The starting design was a 77-residue minibinder that rested a sheet and a helix against its target, an SRPBCC family protein from Bacteroidota.

Target sequence: MIAFEGPEVILGISKEDLKSEVQDLANIGKLLPEGAVKDFSSKGDKCSFKVKGGVSIHLEKDSENLHENVLIRMRTIVPTPVKFSLEVVATETENGCKCNVRSDADLNPFTRMMVEPALKSLFEEMSEGMKKRFPI

Starting binder: DNPYSGVRVLREERDGDILILYLQLGDYRYIMRVDKKLRVLELRDLDTGEVIIRASDEEFDDLAREILRSKGYEANN

Modelled complex:
Amino acid sequence: MIAFEGPEVILGISKEDLKSEVQDLANIGKLLPEGAVKDFSSKGDKCSFKVKGGVSIHLEKDSENLHENVLIRMRTIVPTPVKFSLEVVATETENGCKCNVRSDADLNPFTRMMVEPALKSLFEEMSEGMKKRFPI
Amino acid sequence: DNPYSGVRVLREERDGDILILYLQLGDYRYIMRVDKKLRVLELRDLDTGEVIIRASDEEFDDLAREILRSKGYEANN
């Protein structure tokens, strides 16, 4: 099991309001800066997009047994060789929340080497997108 | 820098238009079959025989091509 984490950011939105925002997967798409991914689409509990390098990732919301600070968790449906979860986690702060994107992955070492740079870049860009959307 | 520097080509073979690469990543060894356009036909763990990537996993085509180009391979038309 391999863990990836994006940078922790301080946001000007409460944890509760951020949780409401991320429940709509279309809002997840809005957090991604221009060019971060290609072909983002969402419907219901599923979304898909193409990361840098061309891998298409399909995610489905996984709401079972979430820890209090996990605002949303998604798990890969496709591609089969890239199995990971993606979580937005946050804790309250005095004037908003402290937040990061993280992932647990069950990747073969070769597929990890193939996708890890793109995933790290994605998480960094999501963190920057959140800062821009929810400034203090 | 080169995020794929940890991959070493141990040996290459050809079977017609198919390029067969024996690869090492740390303690792991792989055999990769690629066509002339650098599309992955199969990636297999050399020690266990497990298939890691199949030709139907087309979402890896661009990443695999990037890795192969970093090792000096080019697609043929």

The binder's Leu23, Tyr30, Met32 and Leu43 gathered around Phe110 on a target helix, and its Tyr30 also hydrogen-bonded to target Asn108. The binder's helix, including Phe60, Leu63 and Ile67, lay across the target's Val55, Pro81, Val82, Met113 and Met114. All structures and outcomes described here were computed, not measured. Every replacement was made in the binder, on the current lead (the best design so far).

## Variant 1

Asp57 to Lys reduced predicted binding. Asp57, in a loop, had rested against target Pro81, whereas the variant could not be placed reliably. Reversing the charge may have disturbed the loop, but that contact does not explain why.

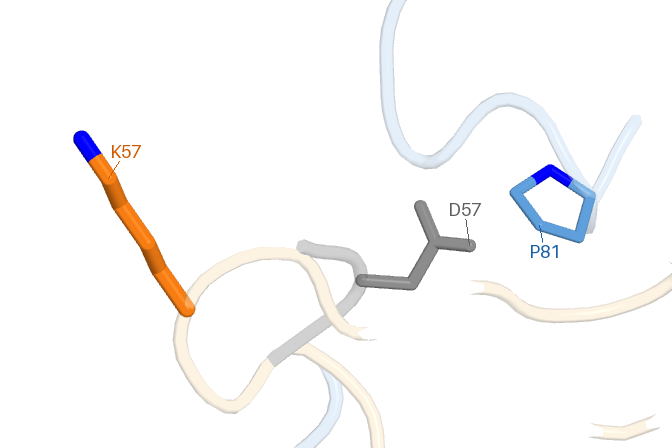
Asp57 to Lys overlaid on the earlier pose near target Pro81, with the old side chain gray, the new one orange and target residues blue. Here and below, any dashes link polar atoms that lie close in one sampled model; the text follows the consensus of the predictions, so the two can differ.

## Variant 2

Glu59 to Leu with Ile67 to Val left predicted binding essentially unchanged. On the binder's helix, Leu59 traded target Pro79 for Val55, Thr80 and Pro81, while the smaller Val67 still reached target Met113 and Met114. The rearranged packing brought no net advantage.

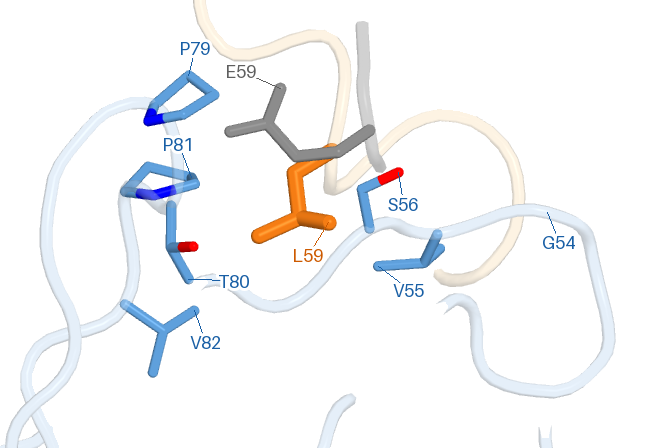
Glu59 to Leu among target Val55, Pro79, Thr80 and Pro81.

## Variant 3

Ile67 to Phe scored above the starting design and became the current lead. Where isoleucine had touched target Met113 and Met114, the new ring met target Phe110, suggesting a favorable aromatic pairing. Binder Tyr4 picked up target Met114 as binder Ile53 lost it.

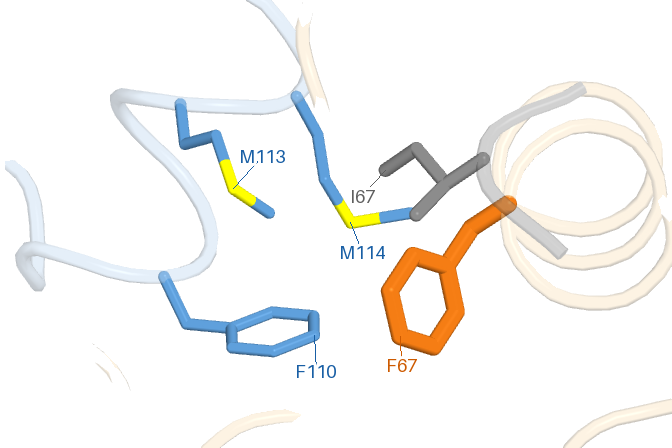
Ile67 to Phe beside target Phe110, Met113 and Met114.

## Variant 4

Pro3 to Met and Ile53 to Arg together were predicted to diminish binding sharply. Pro3 had only grazed target Met113, and Ile53, on a strand, had leaned on target Thr111. No dependable pose emerged. A charge may have suited that packing site poorly, though either replacement could have been responsible.

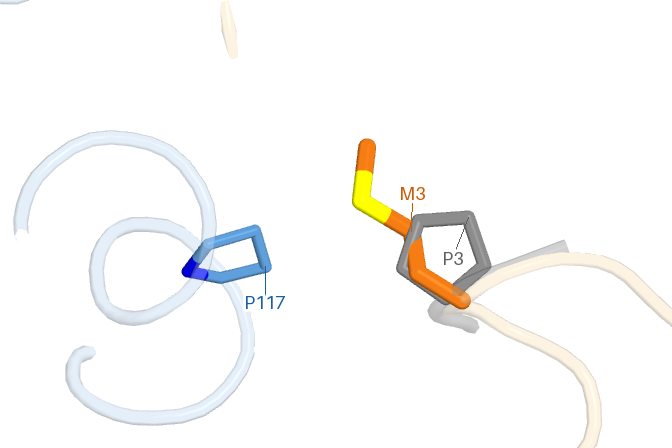
Pro3 to Met overlaid on the earlier pose near target Pro117.

## Variant 5

With Ile52 to Glu and Leu63 to Tyr, the design was less likely to bind, by the model. Glu52 stayed against target Asn108. Tyr63 kept target Val55, exchanged Gly53 and Met114 for Pro79 and Val115, and hydrogen-bonded to the Ser56 backbone. However, binder Tyr30 lost its bond to Asn108, so accommodating the larger ring may have had costs elsewhere.

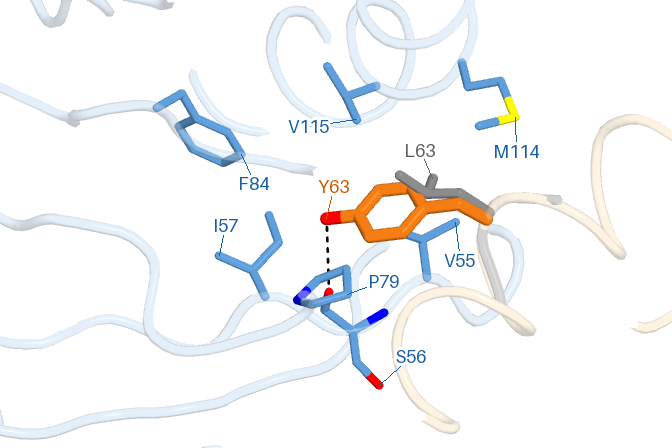
Leu63 to Tyr near target Val55, Ser56, Pro79 and Val115, with the old binder overlaid on the new pose.

## Variant 6

Leu25 to Ala was expected to reduce affinity greatly. From its strand, leucine had covered target Pro109 and Met113, and without it the pose became uncertain. Alanine's methyl group was probably too short to fill this nonpolar space.

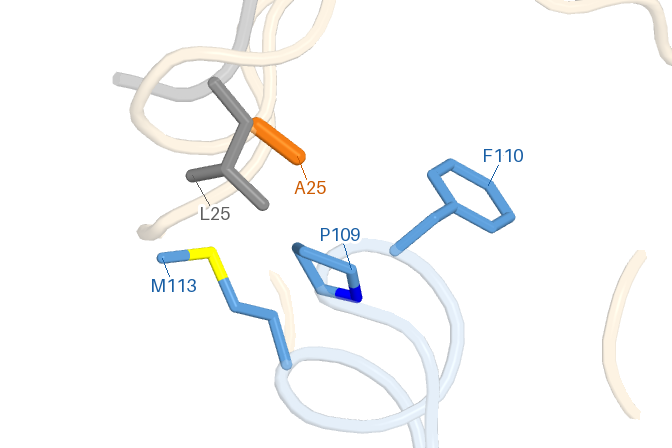
Leu25 to Ala beside target Pro109, Phe110 and Met113.

## Variant 7

Leu23 to Trp plus Glu59 to Trp scored about level with the current lead. Trp23 still met target Phe110, and Trp59 left target Ser56 to spread over Val55, Pro79, Pro81 and Val82. Binder Phe67 gained contacts while binder Val7, Ile53 and Asp57 lost some, so the added bulk seemed merely to redistribute the packing.

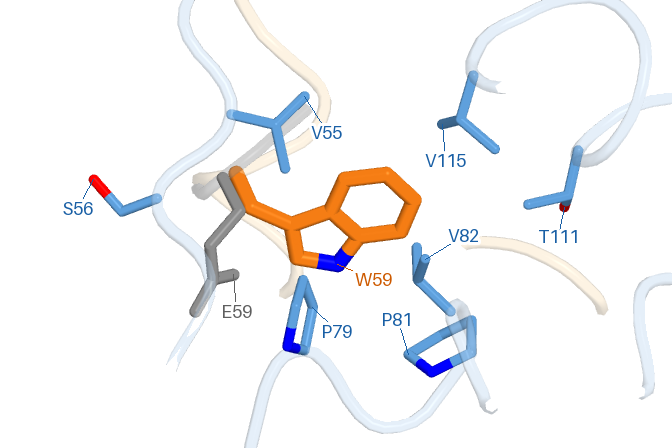
Glu59 to Trp against target Val55, Pro79, Pro81 and Val82.

## Variant 8

Predicted binding fell with Leu43 to Ile and Glu59 to Asp. Ile43 remained on target Phe110, but the shorter Asp59 kept target Ser56 without reaching Pro79. Binder Tyr30 gained a bond to the Phe110 backbone, apparently too little to offset the packing lost there and at binder Tyr4, Val7 and Leu25.

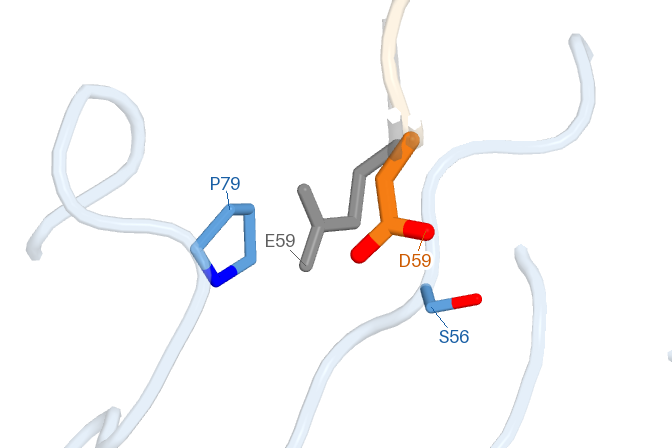
Glu59 to Asp near target Ser56 and Pro79.

## Variant 9

Pro3 to Arg with Leu63 to Ala was predicted to boost binding greatly, and both were carried forward. Arg3 turned a glancing loop contact into a hydrogen bond with the backbone of target Met114. Ala63 gave up Met114 and sat against target Gly54 and Val55.

Binder Glu59 also gained a backbone-to-backbone hydrogen bond with target Ser56, and binder Phe60 reached Val55. The small alanine may have let the helix approach the target strand more closely, although neither replacement was tested alone.

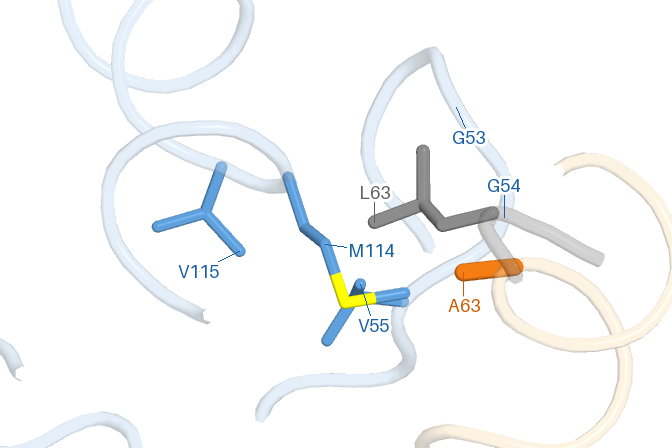
Leu63 to Ala beside target Gly53, Gly54, Val55 and Met114.

## Variant 10

Leu25 to Phe and Glu59 to Leu scored far below the current lead. No reliable pose remained to preserve Leu25's packing on target Pro109 and Met113 or Glu59's on target Ser56, Val78 and Pro79. Leu59 had been tolerated in an earlier setting, which cast suspicion on the bulky Phe25 without proving it responsible.

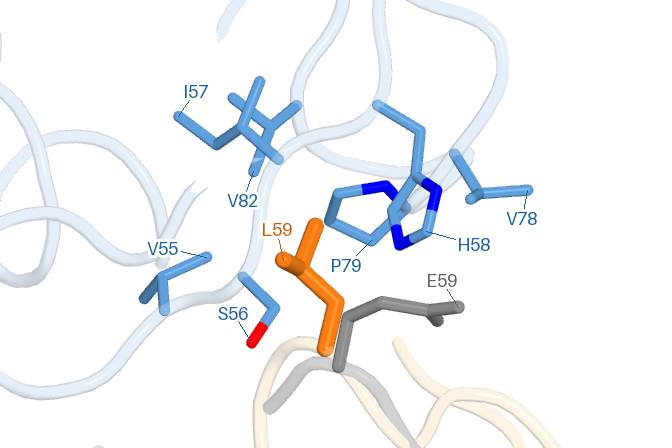
Glu59 to Leu overlaid on the earlier pose near target Ser56, Val78 and Pro79.

## Variant 11

Ile52 to Pro made the design much less likely to bind, by the model. Ile52 had lain against target Asn108, and the variant found no convincing placement. Glutamate had kept that contact, so the likely problem was proline itself, which lacks a backbone NH and can distort a strand.

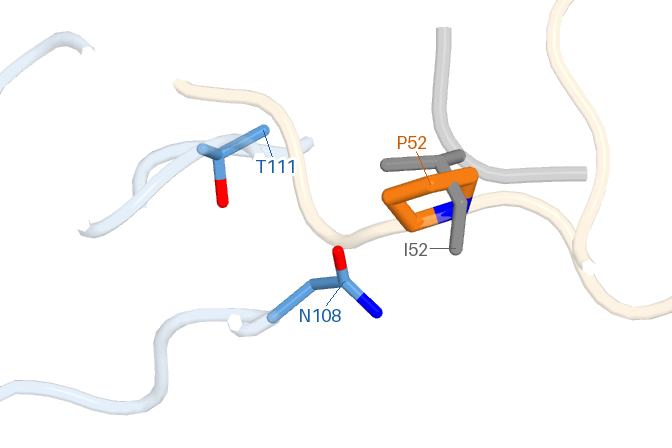
Ile52 to Pro overlaid on the earlier pose near target Asn108 and Thr111.

## Variant 12

Phe60 to Met together with Asp62 to Glu improved predicted binding, giving a new current lead. Met60 kept target Val55, Pro79, Val82 and Met114 but released Pro81 and Thr111, and binder Ile53 moved onto Pro81. Glu62 preserved the salt bridge to target Lys50. Methionine's flexibility or glutamate's longer reach may have eased the fit.

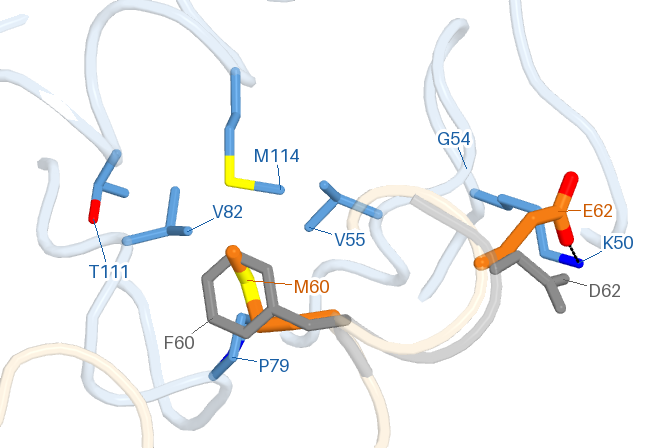
Phe60 to Met and Asp62 to Glu among target Lys50, Val55, Pro79, Val82 and Met114.

## Variant 13

Tyr30 to Phe with Glu62 to Lys was expected to reduce affinity. Phe30 still touched target Phe110, but without a hydroxyl it lost the hydrogen bonds to target Asn108 and the Phe110 backbone. Lys62 broke the salt bridge to target Lys50 and put a like charge near target Lys38. Both changes plausibly contributed.

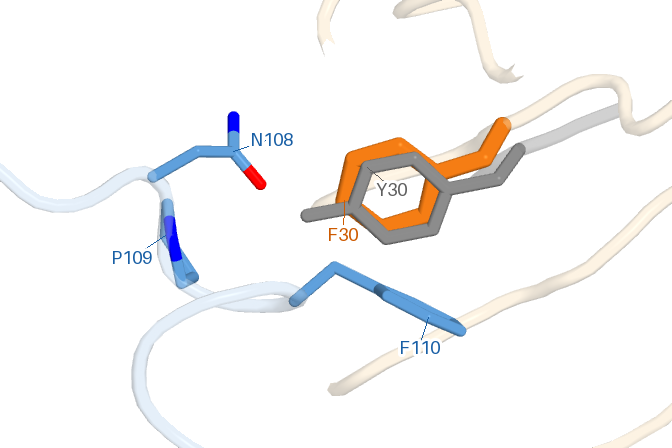
Tyr30 to Phe beside target Asn108, Pro109 and Phe110.

## Variant 14

Phe67 to Glu reduced predicted binding severely. Glutamate touched target Met113 instead of Phe110, the pose shifted, and binder Arg3 and Tyr4 lost their hold on the target methionines. A carboxylate was probably a poor match for this hydrophobic patch.

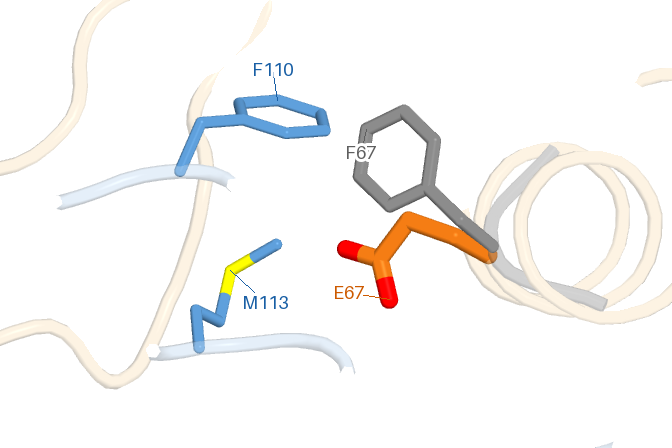
Phe67 to Glu near target Phe110 and Met113.

## Variant 15

Arg3 to Met and Glu59 to Tyr scored below the current lead. Met3 touched target Met114 but no longer hydrogen-bonded to its backbone. Tyr59 kept glutamate's contacts and added target His58, so the missing bond seemed the likelier cause.

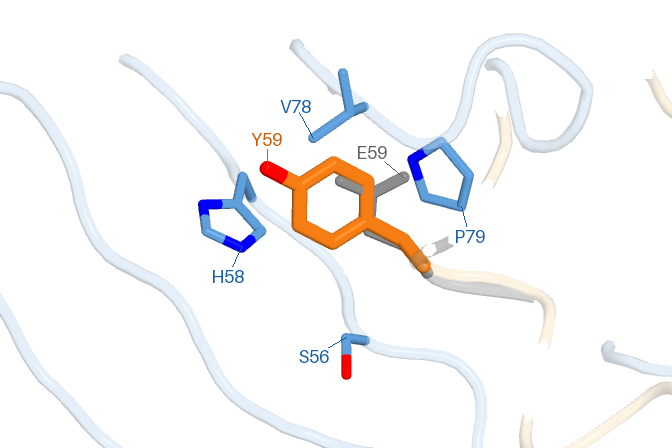
Glu59 to Tyr beside target Ser56, His58, Val78 and Pro79.

## Variant 16

Arg3 to Lys combined with Met60 to Phe was predicted to diminish binding strongly. Lys3 retained the bond to target Met114, and Phe60 regained target Pro81 and Thr111. Binder Ile53 lost Pro81, and binder Tyr30 lost its bond to the target Phe110 backbone. These modest changes did not account for so large a drop.

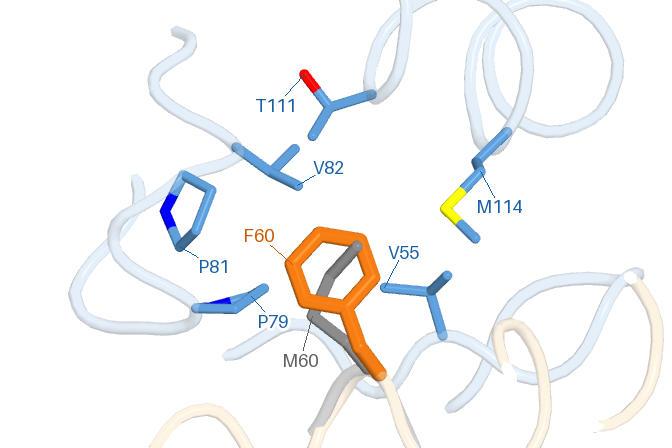
Met60 to Phe among target Val55, Pro81, Val82, Thr111 and Met114.

## Variant 17

By the model, Arg3 to Tyr with Arg54 to Tyr left the design far less likely to bind. The pose shifted, and Tyr3 landed on target Pro81, giving up the Met114 bond. Arg54, on a strand, had brushed target Thr80, while Tyr54 made no lasting contact. Binder Tyr30 also lost its hydrogen bonds, suggesting a broadly unsettled interface.

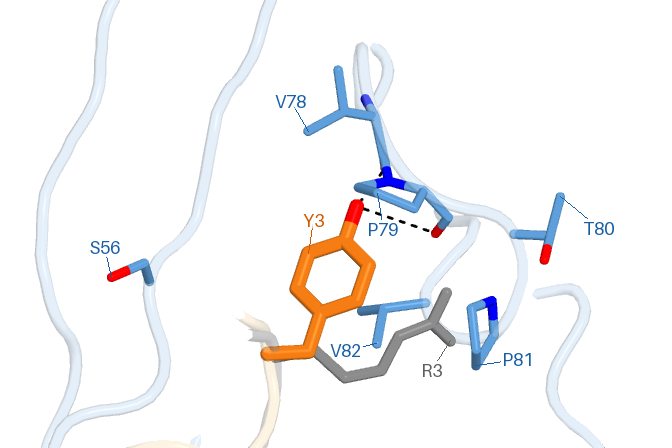
Arg3 to Tyr near target Pro79, Thr80 and Pro81, with the old binder overlaid on the new pose.

## Variant 18

Predicted binding was about the same after Leu43 to Val and Glu66 to Ala. Val43 still reached target Phe110, and Ala66 gave up only a marginal contact with target Gly53. Binder Ile53 moved onto Phe110, perhaps compensating as binder Val7 left it and binder Tyr30 lost its bond to target Asn108.

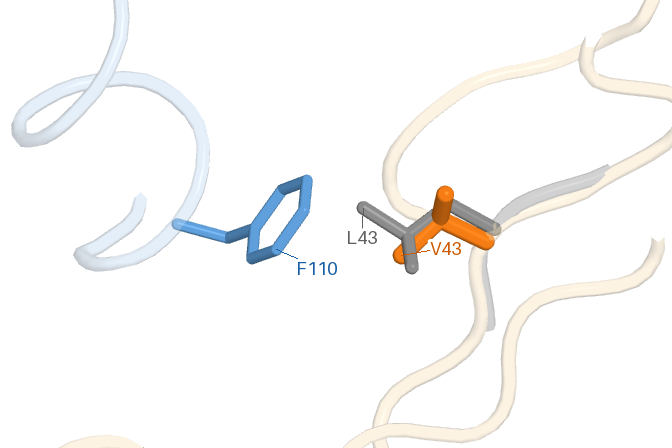
Leu43 to Val beside target Phe110.

## Variant 19

Glu62 to Leu with Phe67 to Trp scored below the current lead. Leu62 stayed against target Gly54 but could not form the salt bridge to Lys50. Trp67 remained on target Phe110, while binder Arg3 lost its bond to target Met114. Either the missing charge or the larger ring could have been the cause.

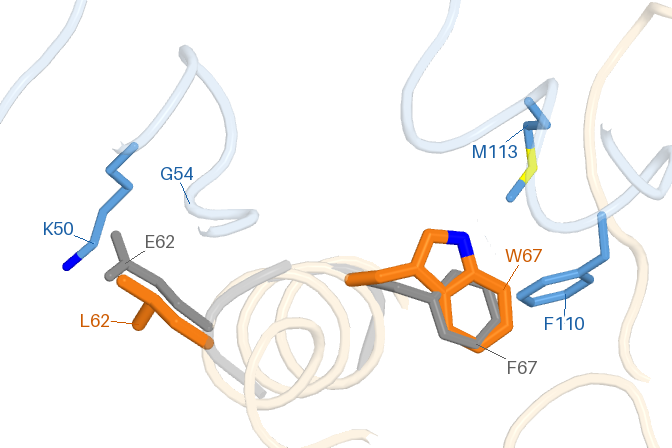
Glu62 to Leu and Phe67 to Trp near target Lys50, Gly54, Phe110 and Met113.

## What the predictions favored

The best design was variant 12, which carried Arg3, Met60, Glu62, Ala63 and Phe67. It scored far above the start and had a confidently modelled interface.

Final binder: DNRYSGVRVLREERDGDILILYLQLGDYRYIMRVDKKLRVLELRDLDTGEVIIRASDEEMDEAAREFLRSKGYEANN

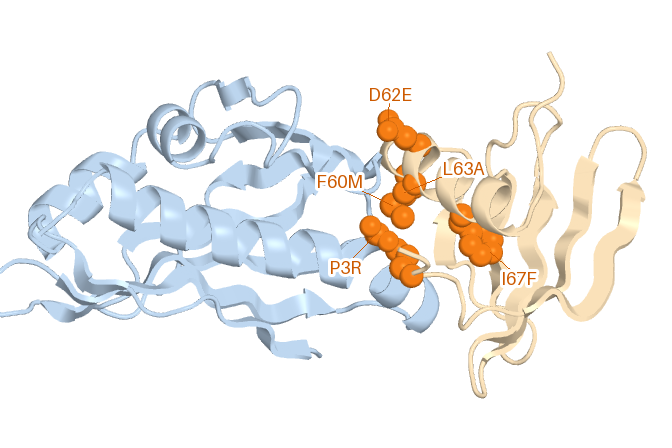
The final complex, with the target pale blue, the binder pale orange and side chains that differ from the start as orange spheres.

The predictions favored a hydrophobic cradle for target Pro109, Phe110 and Met113, with the binder supplying a phenylalanine at 67, a leucine at 25 and nonpolar support at 23, 32 and 43. Along the binder's helix, they favored a small residue at 63 and a flexible, nonpolar one at 60, both facing target Val55. The preferred polar partners were binder Arg3 for the target Met114 backbone, binder Tyr30 for target Asn108, and an acid at 62 for target Lys50. Apart from positions 25 and 67, these preferences rested on paired replacements or on contacts alone.

Binder positions 23, 43, 59 and 66 accepted some substitutions without predicted gain. The clearest things to avoid were alanine at 25, proline at 52, lysine at 57 and a negative charge at 67.